Engineer: An exposed loop leucine, beside a helix rich in charged residues, marks this site on the target, UniProt Q9V1V9. The binder is an antibody Fv.

Target: MSFVVIITGIPGVGKSTITRLALQRTKAKFKLINFGDLMFEEAVKAGLVNHRDEMRKLPLEIQRDLQMKVAKKISEMARQQPILLDTHATIKTPHGYLLGLPYEVIKTLNPNFIVIIEATPSEILGRRLRDLKRDRDVETEEQIQRHQDLNRAAAIAYAMHSNALIKIIENHEDKGLEEAVNELVEILDLAVKEYA

Starting design: VH: QVQLVQSGAEVKKPGASVKVSCETSGYTFTSYGISWVRQAPGHGLEWMGWISAYNGNTNYAQKLQGRVTMTTDTSTSTAYMELRSLRSDDTAVYYCARDRFYYYGMDVWGQGTLVTVSS VL: DIQMTQSPSSVSASVGDRVTITCRASQGISSWLAWFQHKPGKAPKLLIYAASDLQSGVPSRFSGSGSGTDFTLTISSLQPEDFATYYCQQADSFPYTFGQGTRLEIK

The two are predicted to dock like this:
């Protein structure tokens, strides 16, 4: 038995706050895992890198092999404890968007849910502009919506290969964080029956 | 097709050194490692060590520390294993294998090189 | 170093039999275990990686299971070409280590 929830959302949707609060409130004892963190851990153990910024320099073949090892490791952990997996559904490149999780990786992870945290483009833009720690090019509201649309499309593709249910949770400033957190908690609480 | 071709059999005296080559083809040499494994007559398989063709990092079996050196030559896609101060119990068949230790293991092997150490 | 202990040391079986070989690690290795088949005069052949994943081109009668310290290789219906020596190998941490081997013989 296993229970794996993938959570994704583009920068500025409030994903980390929602995740932290939901984990404090859920009845289930989830382990929060960042896919990229495990990738880096395995690369260090293999003597391939010393610093995280070297990860993108690795040959594609090595990156794919590391992804498979990490997916298997997460699948094994999921037999012991429900997993909330934080990962990017898409990766923006200069030449287009790359899906972050290949078919073989999704098949191995076998998620029950893919949760997408979203907000309006203006809310996202406003949050990005208030966050002075973010050092990246400002996207327009239209570009932000396009990015959210592509992120949603990637999640659908992953669900087709895994039988995962898709849940979109909107984090609006006017109805708030509390409603979004409660929606996520309802999903996470389903794990209690799988590990009872 | 992935292929690893090793150098030919060698006969050595105790105290000498041997260097076995492992020429690879059919894949991107610098993307994977090479493990070396030996089998003495009447014995099981013994892992000797590993080298990353990506960055040259090595890891050797403890009992061989100080006597073994593994290297690569990326221009020829070839790995080398040198064993020094040979003893009669180093008589074995020596194998190289492409090592995808990240997940997939030692998936393609060379044909083996018999090294005989006799006085 | 992680010690790998195989059981049995040898087994006699007939074509068509189901055969089970076990491998025990001296400490937890998660699922980072491989199984190899080795015939005289040939290089070892990878059968199973990551405890349970079948290598491409290996017949489906071979399967692996286990995690932690206890692992099993199963051949569901022996074929004439399956008579060989079988080795487990941990790939959790350097130095990698092999079990002592299990010789599968024709009865």
């Amino acid at each position: 038995m296993s229970f794996v929830v993938i959570i994704t959302g583009i920068p500025g949707v409030g994903k980390s706050t929602i995740t932290r609060l939901a984990l404090q409130r859920t009845k289930a004892k989830f382990k929060l895992i960042n896919f990229g963190d495990l990738m880096f851990e395995e690369a260090v153990k293999a003597g391939l890198v010393n610093h995280r910024d070297e990860m993108r320099k690795l040959p594609l073949e090595i990156q794919r092999d590391l992804q498979m090892k990490v997916a298997k490791k997460i699948s094994e952990m999921a037999r012991q404890q429900p997993i909330l997996l934080d990962t990017h559904a898409t990766i923006k490149t200069p030449h287009g968007y790359l899906l972050g999780l290949p078919y073989e990786v999704i098949k191995t992870l076998n998620p029950n849910f893919i949760v997408i945290i979203e907000a309006t483009p203006s809310e996202i833009l406003g949050r990005r502009l208030r966050d002075l720690k973010r050092d990246r090019d400002v996207e327009t509201e239209e570009q932000i919506q396009r990015h959210q649309d592509l992120n949603r499309a990637a999640a659908i593709a992953y669900a087709m290969h895994s039988n995962a249910l898709i849940k979109i949770i909107e984090n609006h400033e006017d109805k708030g964080l509390e409603e979004a957190v409660n929606e996520l908690v309802e999903i996470l609480d389903l794990a209690v029956k799988e590990y009872a | 097709q992935v292929q690893l071709v090793q150098s030919g059999a060698e006969v050595k005296k105790p105290g000498a050194s041997v260097k076995v080559s492992c020429e690879t083809s059919g894949y991107t040499f610098t993307s994977y490692g090479i493990s070396w494994v030996r089998q003495a007559p009447g014995h099981g398989l013994e892992w000797m060590g590993w080298i990353s063709a990506y960055n040259g990092n090595t890891n050797y079996a403890q009992k061989l520390q100080g006597r073994v050196t593994m290297t690569t030559d990326t221009s020829t896609s070839t790995a080398y294993m040198e064993l020094r101060s040979l003893r009669s119990d180093d008589t074995a068949v020596y194998y190289c294998a492409r090592d995808r230790f990240y997940y997939y293991g030692m998936d393609v092997w060379g044909q083996g090189t018999l090294v005989t150490v006799s006085s | 170093d992680i010690q790998m202990t195989q059981s049995p040391s040898s087994v006699s079986a007939s074509v068509g039999d189901r055969v089970t070989i076990t491998c025990r690690a001296s400490q937890g290795i998660s699922s980072w275990l491989a199984w190899f088949q080795h015939k005289p005069g040939k290089a070892p052949k990878l059968l199973i990686y990551a405890a349970s994943d079948l290598q491409s081109g290996v017949p489906s009668r071979f399967s692996g299971s286990g995690s932690g310290t206890d692992f099993t290789l199963t051949i569901s219906s022996l074929q004439p070409e399956d008579f060989a020596t079988y080795y487990c190998q941990q790939a959790d941490s350097f130095p990698y280590t092999f079990g002592q081997g299990t010789r599968l013989e024709i009865k």

Analyst: The structures and binding effects are all model predictions, so experiments might disagree. Numbering runs sequentially along each chain, without an antibody scheme. Binder residues carry VH or VL, and unlabelled ones are the target's. The template is the best design so far.

Engineer: VL D53 forms a salt bridge with K72, while VL F94 has no stable contact. Does VL D53S+F94W improve or worsen binding?

Analyst: It worsens predicted binding greatly. No reliable pose emerges, so the contacts cannot show which replacement is responsible.

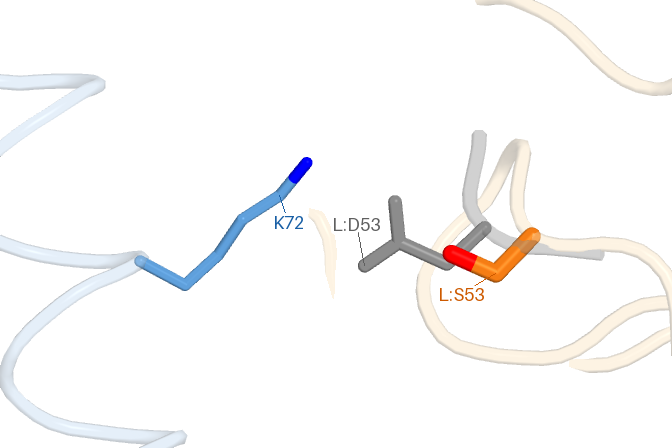
VL D53S near target K72, with the old side chain gray, the new one orange and target residues blue. In every panel, a dashed line is a polar contact in that particular model; the discussion ignores those that don't recur across predictions.

Engineer: VH G33 has no regular partner. What's the effect of VH G33Y + VL D53S, again removing the bridging aspartate?

Analyst: Strongly negative in the model, with no dependable pose. Tyrosine may be too bulky here, but its effect is not isolated.

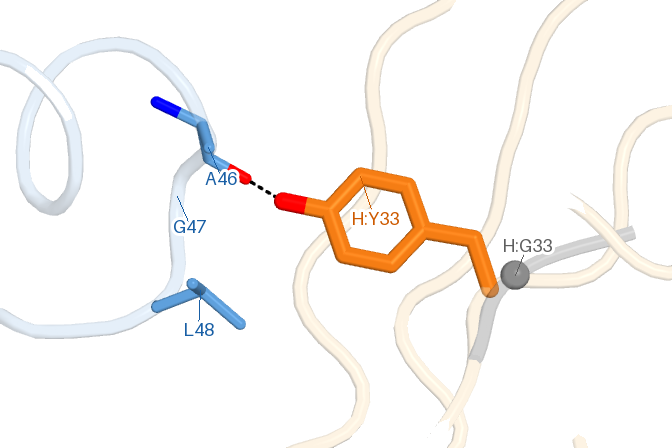
VH G33Y beside target A46, G47 and L48.

Engineer: VH D99 also lacks a lasting contact. What's the binding outcome of VH D99G + VL D53S?

Analyst: A predicted reduction. Neither new residue engages the target. The K72 bridge goes and VH Y103 leaves M68 and K69, which new contacts with L48 and D65 apparently fail to offset.

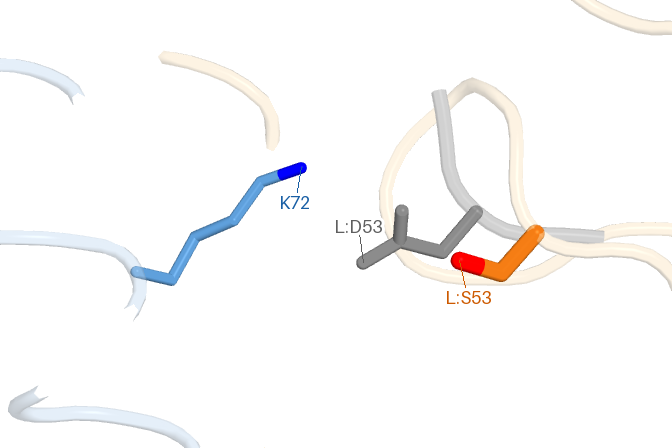
VL D53S beside target K72.

Engineer: VH F101 rests against A46, and VH S52 has no partner. How should VH S52T+F101L + VL D53S rank against the template?

Analyst: Far below it in predicted binding. The pose is too uncertain to explain why.

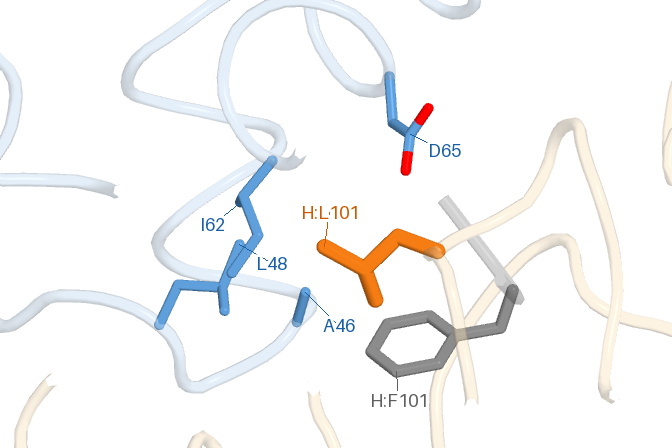
VH F101L among target A46, L48, I62 and D65.

Engineer: VH Y104 lies against D65 and M68. Does VH Y104R + VL D53S help or hurt?

Analyst: It hurts modelled binding badly, leaving no trustworthy pose. All five designs share VL D53S, suggesting that the starting pose depends on the K72 bridge, though none tests that replacement alone.

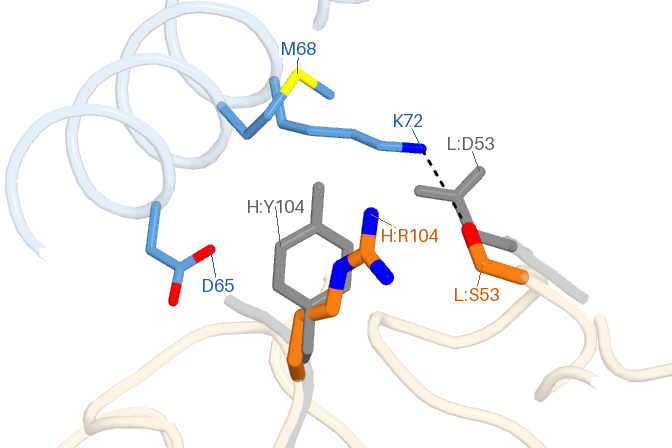
VH Y104R and VL D53S with target D65, M68 and K72.

Engineer: VH N55 hydrogen-bonds to the G47 backbone, VH F101 meets A46, and VH G33 and VH S52 have no partners. What's the effect of VH G33L+S52T+N55S+F101L?

Analyst: Positive, as predicted by the model, and this becomes the template. VH L33 reaches I62, VH L101 sits against D65 and L66, and VH T52 grazes L48, while VH S55 loses the hydrogen bond. Elsewhere, VH W50 gains L48, VH N59 bonds to the A46 backbone, and VH R100 swaps its bridge from D65 to E61. The leucines plausibly fit the helix's hydrophobic face, but credit belongs to the group.

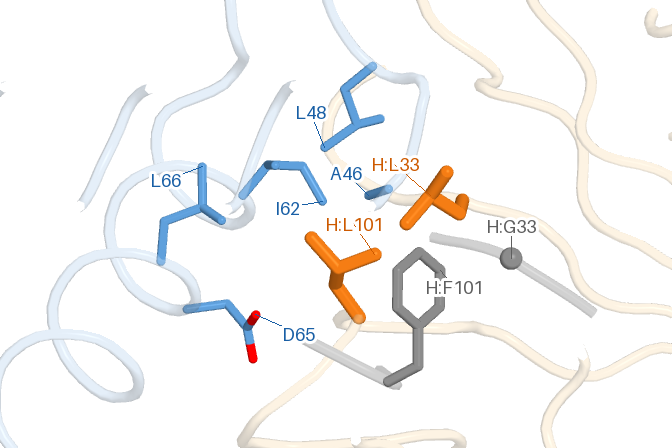
VH F101L and VH G33L with target A46, L48, I62, D65 and L66.

Engineer: VH N59 now holds that A46 bond, VL D53 only brushes K72, and VL Y96 has no stable contact. What's the outcome of VH N59K + VL D53S+Y96W?

Analyst: No meaningful shift in predicted binding, so the template stays. VH K59 merely skims A46, and neither new VL residue engages. VL D53S is probably tolerated because this template already lacks the bridge.

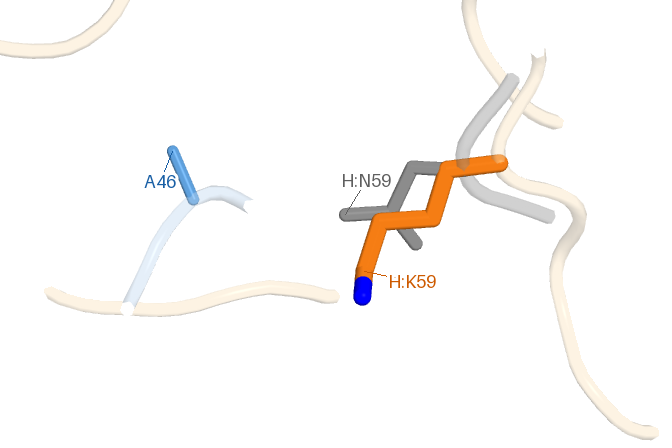
VH N59K beside target A46.

Engineer: VH L101 contacts D65 and L66, VL W32 covers K69 and K72, and the VL D92 backbone bonds to K69. Where does VH L101Y + VL W32Q+D92E rank?

Analyst: Level with the template in the predictions, and it is not kept. The pose moves, and VH Y101 adds A46, L48 and K69. VL E92 retains the backbone bond, but VL Q32 hardly reaches K72. Packing gained by one ring may balance packing lost with the other.

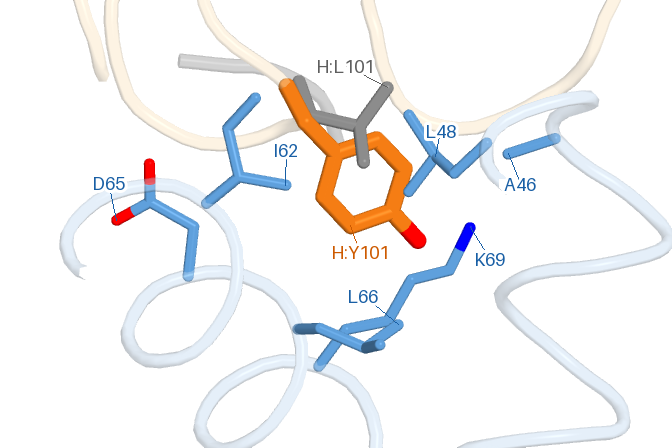
VH L101Y among target A46, L48, I62, D65, L66 and K69.

Engineer: VH Y54 leans on L58 and P59, VH N57 grazes L48, and VL D53 grazes K72. VL A34 and VL Y96 have no partners. Does VH Y54F+N57R + VL A34N+D53S+Y96W improve or worsen binding?

Analyst: It improves predicted binding, and all five replacements enter the template. VH F54 adds I62. VH R57 lies along L48 and V49, bonds to the L48 backbone and forms a salt bridge with E54. The new VL residues make no steady contacts, though VL D92 gains a bridge to K69. Arginine seems suited to this loop, with a long stem for packing and a positive tip, but no design isolates it.

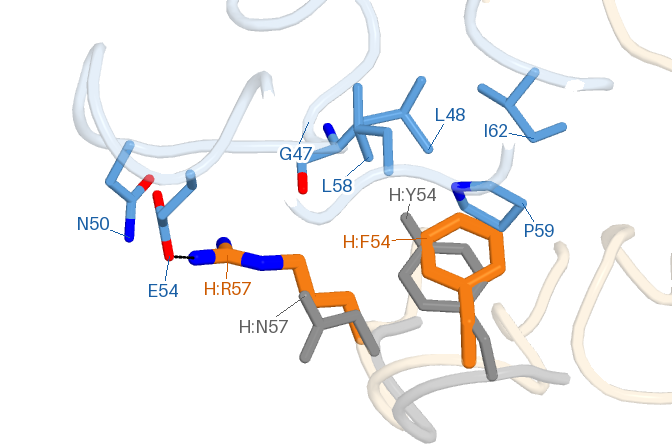
VH Y54F+N57R with target G47, L48, N50, E54, L58, P59 and I62.

Engineer: VH S31 hydrogen-bonds to E61, the VH Y104 backbone bonds to D65, and VL A50 has no partner. What's the effect of VH S31T+Y104H + VL A50D?

Analyst: Neutral in the model, leaving the template unchanged. VL D50 bridges to K72, but VH T31 only rests against E61, VH H104 scarcely meets D65, and VH L33 loses I62. The gains and losses may cancel.

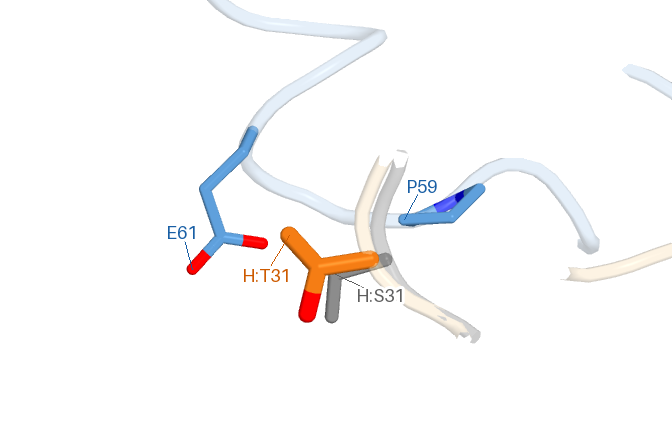
VH S31T beside target P59 and E61.

Engineer: Neither VH M106 nor VL A50 consistently touches the target. What's the outcome of VH M106L + VL A50D?

Analyst: No real change in computed binding, so neither is kept. VH L106 stays out of contact and VL D50 again pairs with K72, while hydrogen bonds to E61 and D65 disappear. An exposed salt bridge may barely repay the cost of displacing water.

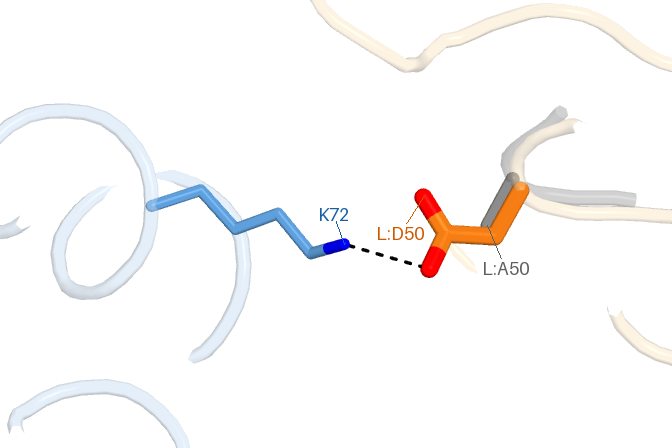
VL A50D beside target K72.

Engineer: VH A53 and VL N34 likewise lack partners. How does VH A53P + VL N34A+A50D rank?

Analyst: Level in predicted binding, so the template holds. The only new contact is the VL D50 bridge to K72, which again seems to add little.

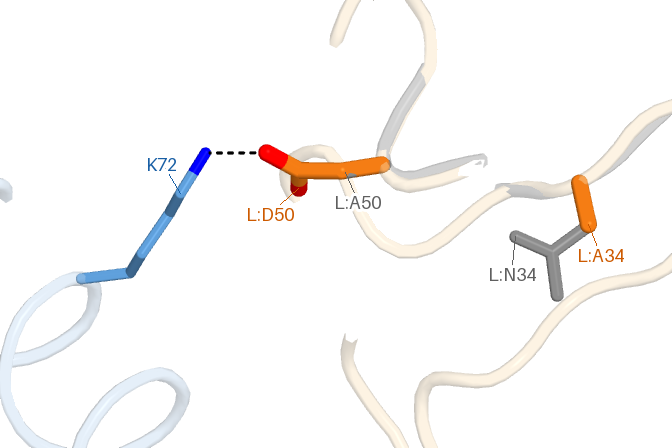
VL A50D and VL N34A with target K72.

Engineer: VH L33 sits against I62. Does VH L33F+A53P + VL N34A, which also changes those two noncontacting positions, improve or worsen binding?

Analyst: It worsens predicted binding and is set aside. VH F33 touches both L48 and I62, but VH W50 loses L48, VH S31 loses its E61 bond, and VL D92 loses its K69 bridge. The other two replacements appear in the preceding neutral design, so crowding by phenylalanine is the likeliest cause.

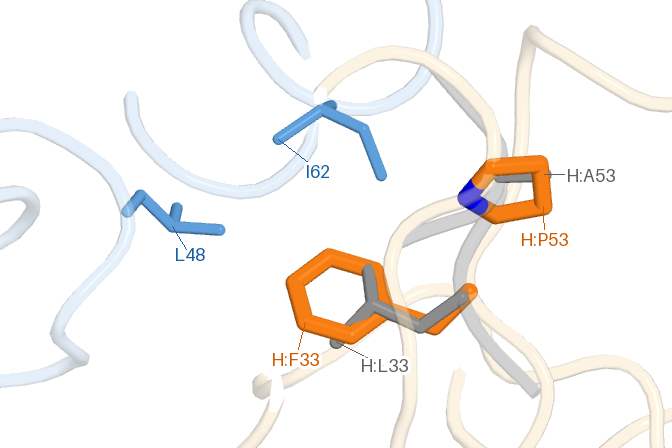
VH L33F+A53P with target L48 and I62.

Engineer: VH Y104 still bonds to D65 through its backbone. What's the effect of VH Y104H alone?

Analyst: Slightly positive in the model, making this the template. VH H104 only brushes D65, so the contacts do not explain the gain.

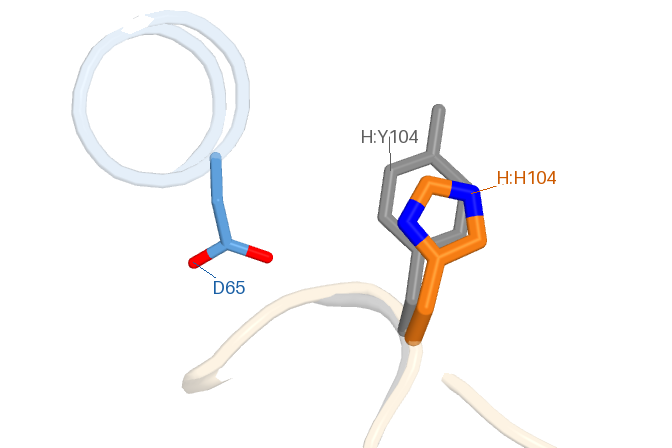
VH Y104H beside target D65.

Engineer: Which design is best overall?

Analyst: That one, with a confidently modelled interface and predicted binding far better than the start. It carries VH G33L+S52T+Y54F+N55S+N57R+F101L+Y104H and VL A34N+D53S+Y96W.

Final design: VH: QVQLVQSGAEVKKPGASVKVSCETSGYTFTSYLISWVRQAPGHGLEWMGWITAFSGRTNYAQKLQGRVTMTTDTSTSTAYMELRSLRSDDTAVYYCARDRLYYHGMDVWGQGTLVTVSS VL: DIQMTQSPSSVSASVGDRVTITCRASQGISSWLNWFQHKPGKAPKLLIYAASSLQSGVPSRFSGSGSGTDFTLTISSLQPEDFATYYCQQADSFPWTFGQGTRLEIK

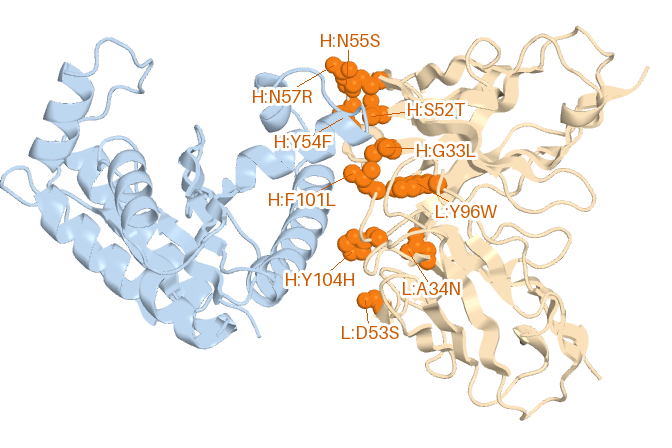
The final complex, with the target pale blue, the binder pale orange and side chains that differ from the start as orange spheres.

Engineer: What does this target want from a binder?

Analyst: The predictions favor a hydrophobic center with charged partners at its edges. Leucines at VH 33 and VH 101 meet I62 and L66, VH F54 covers L58, P59 and I62, and VH W50 covers L48. VH Y102 and VH Y103 bond to D65 through their backbones and, with VL W32, lay aromatic rings along the helix. At the edges, a long positive side chain at VH 57 reaches E54, an acid at VL 92 pairs with K69, and VH N59 bonds to the A46 backbone.

The predictions argue against large rings at VH 33, arginine at VH 104, and removing VL D53 while it still bridges to K72, although each warning rests on combined replacements. Once the center is well packed, adding a bridge to K72 from VL 50 brings no evident predicted benefit.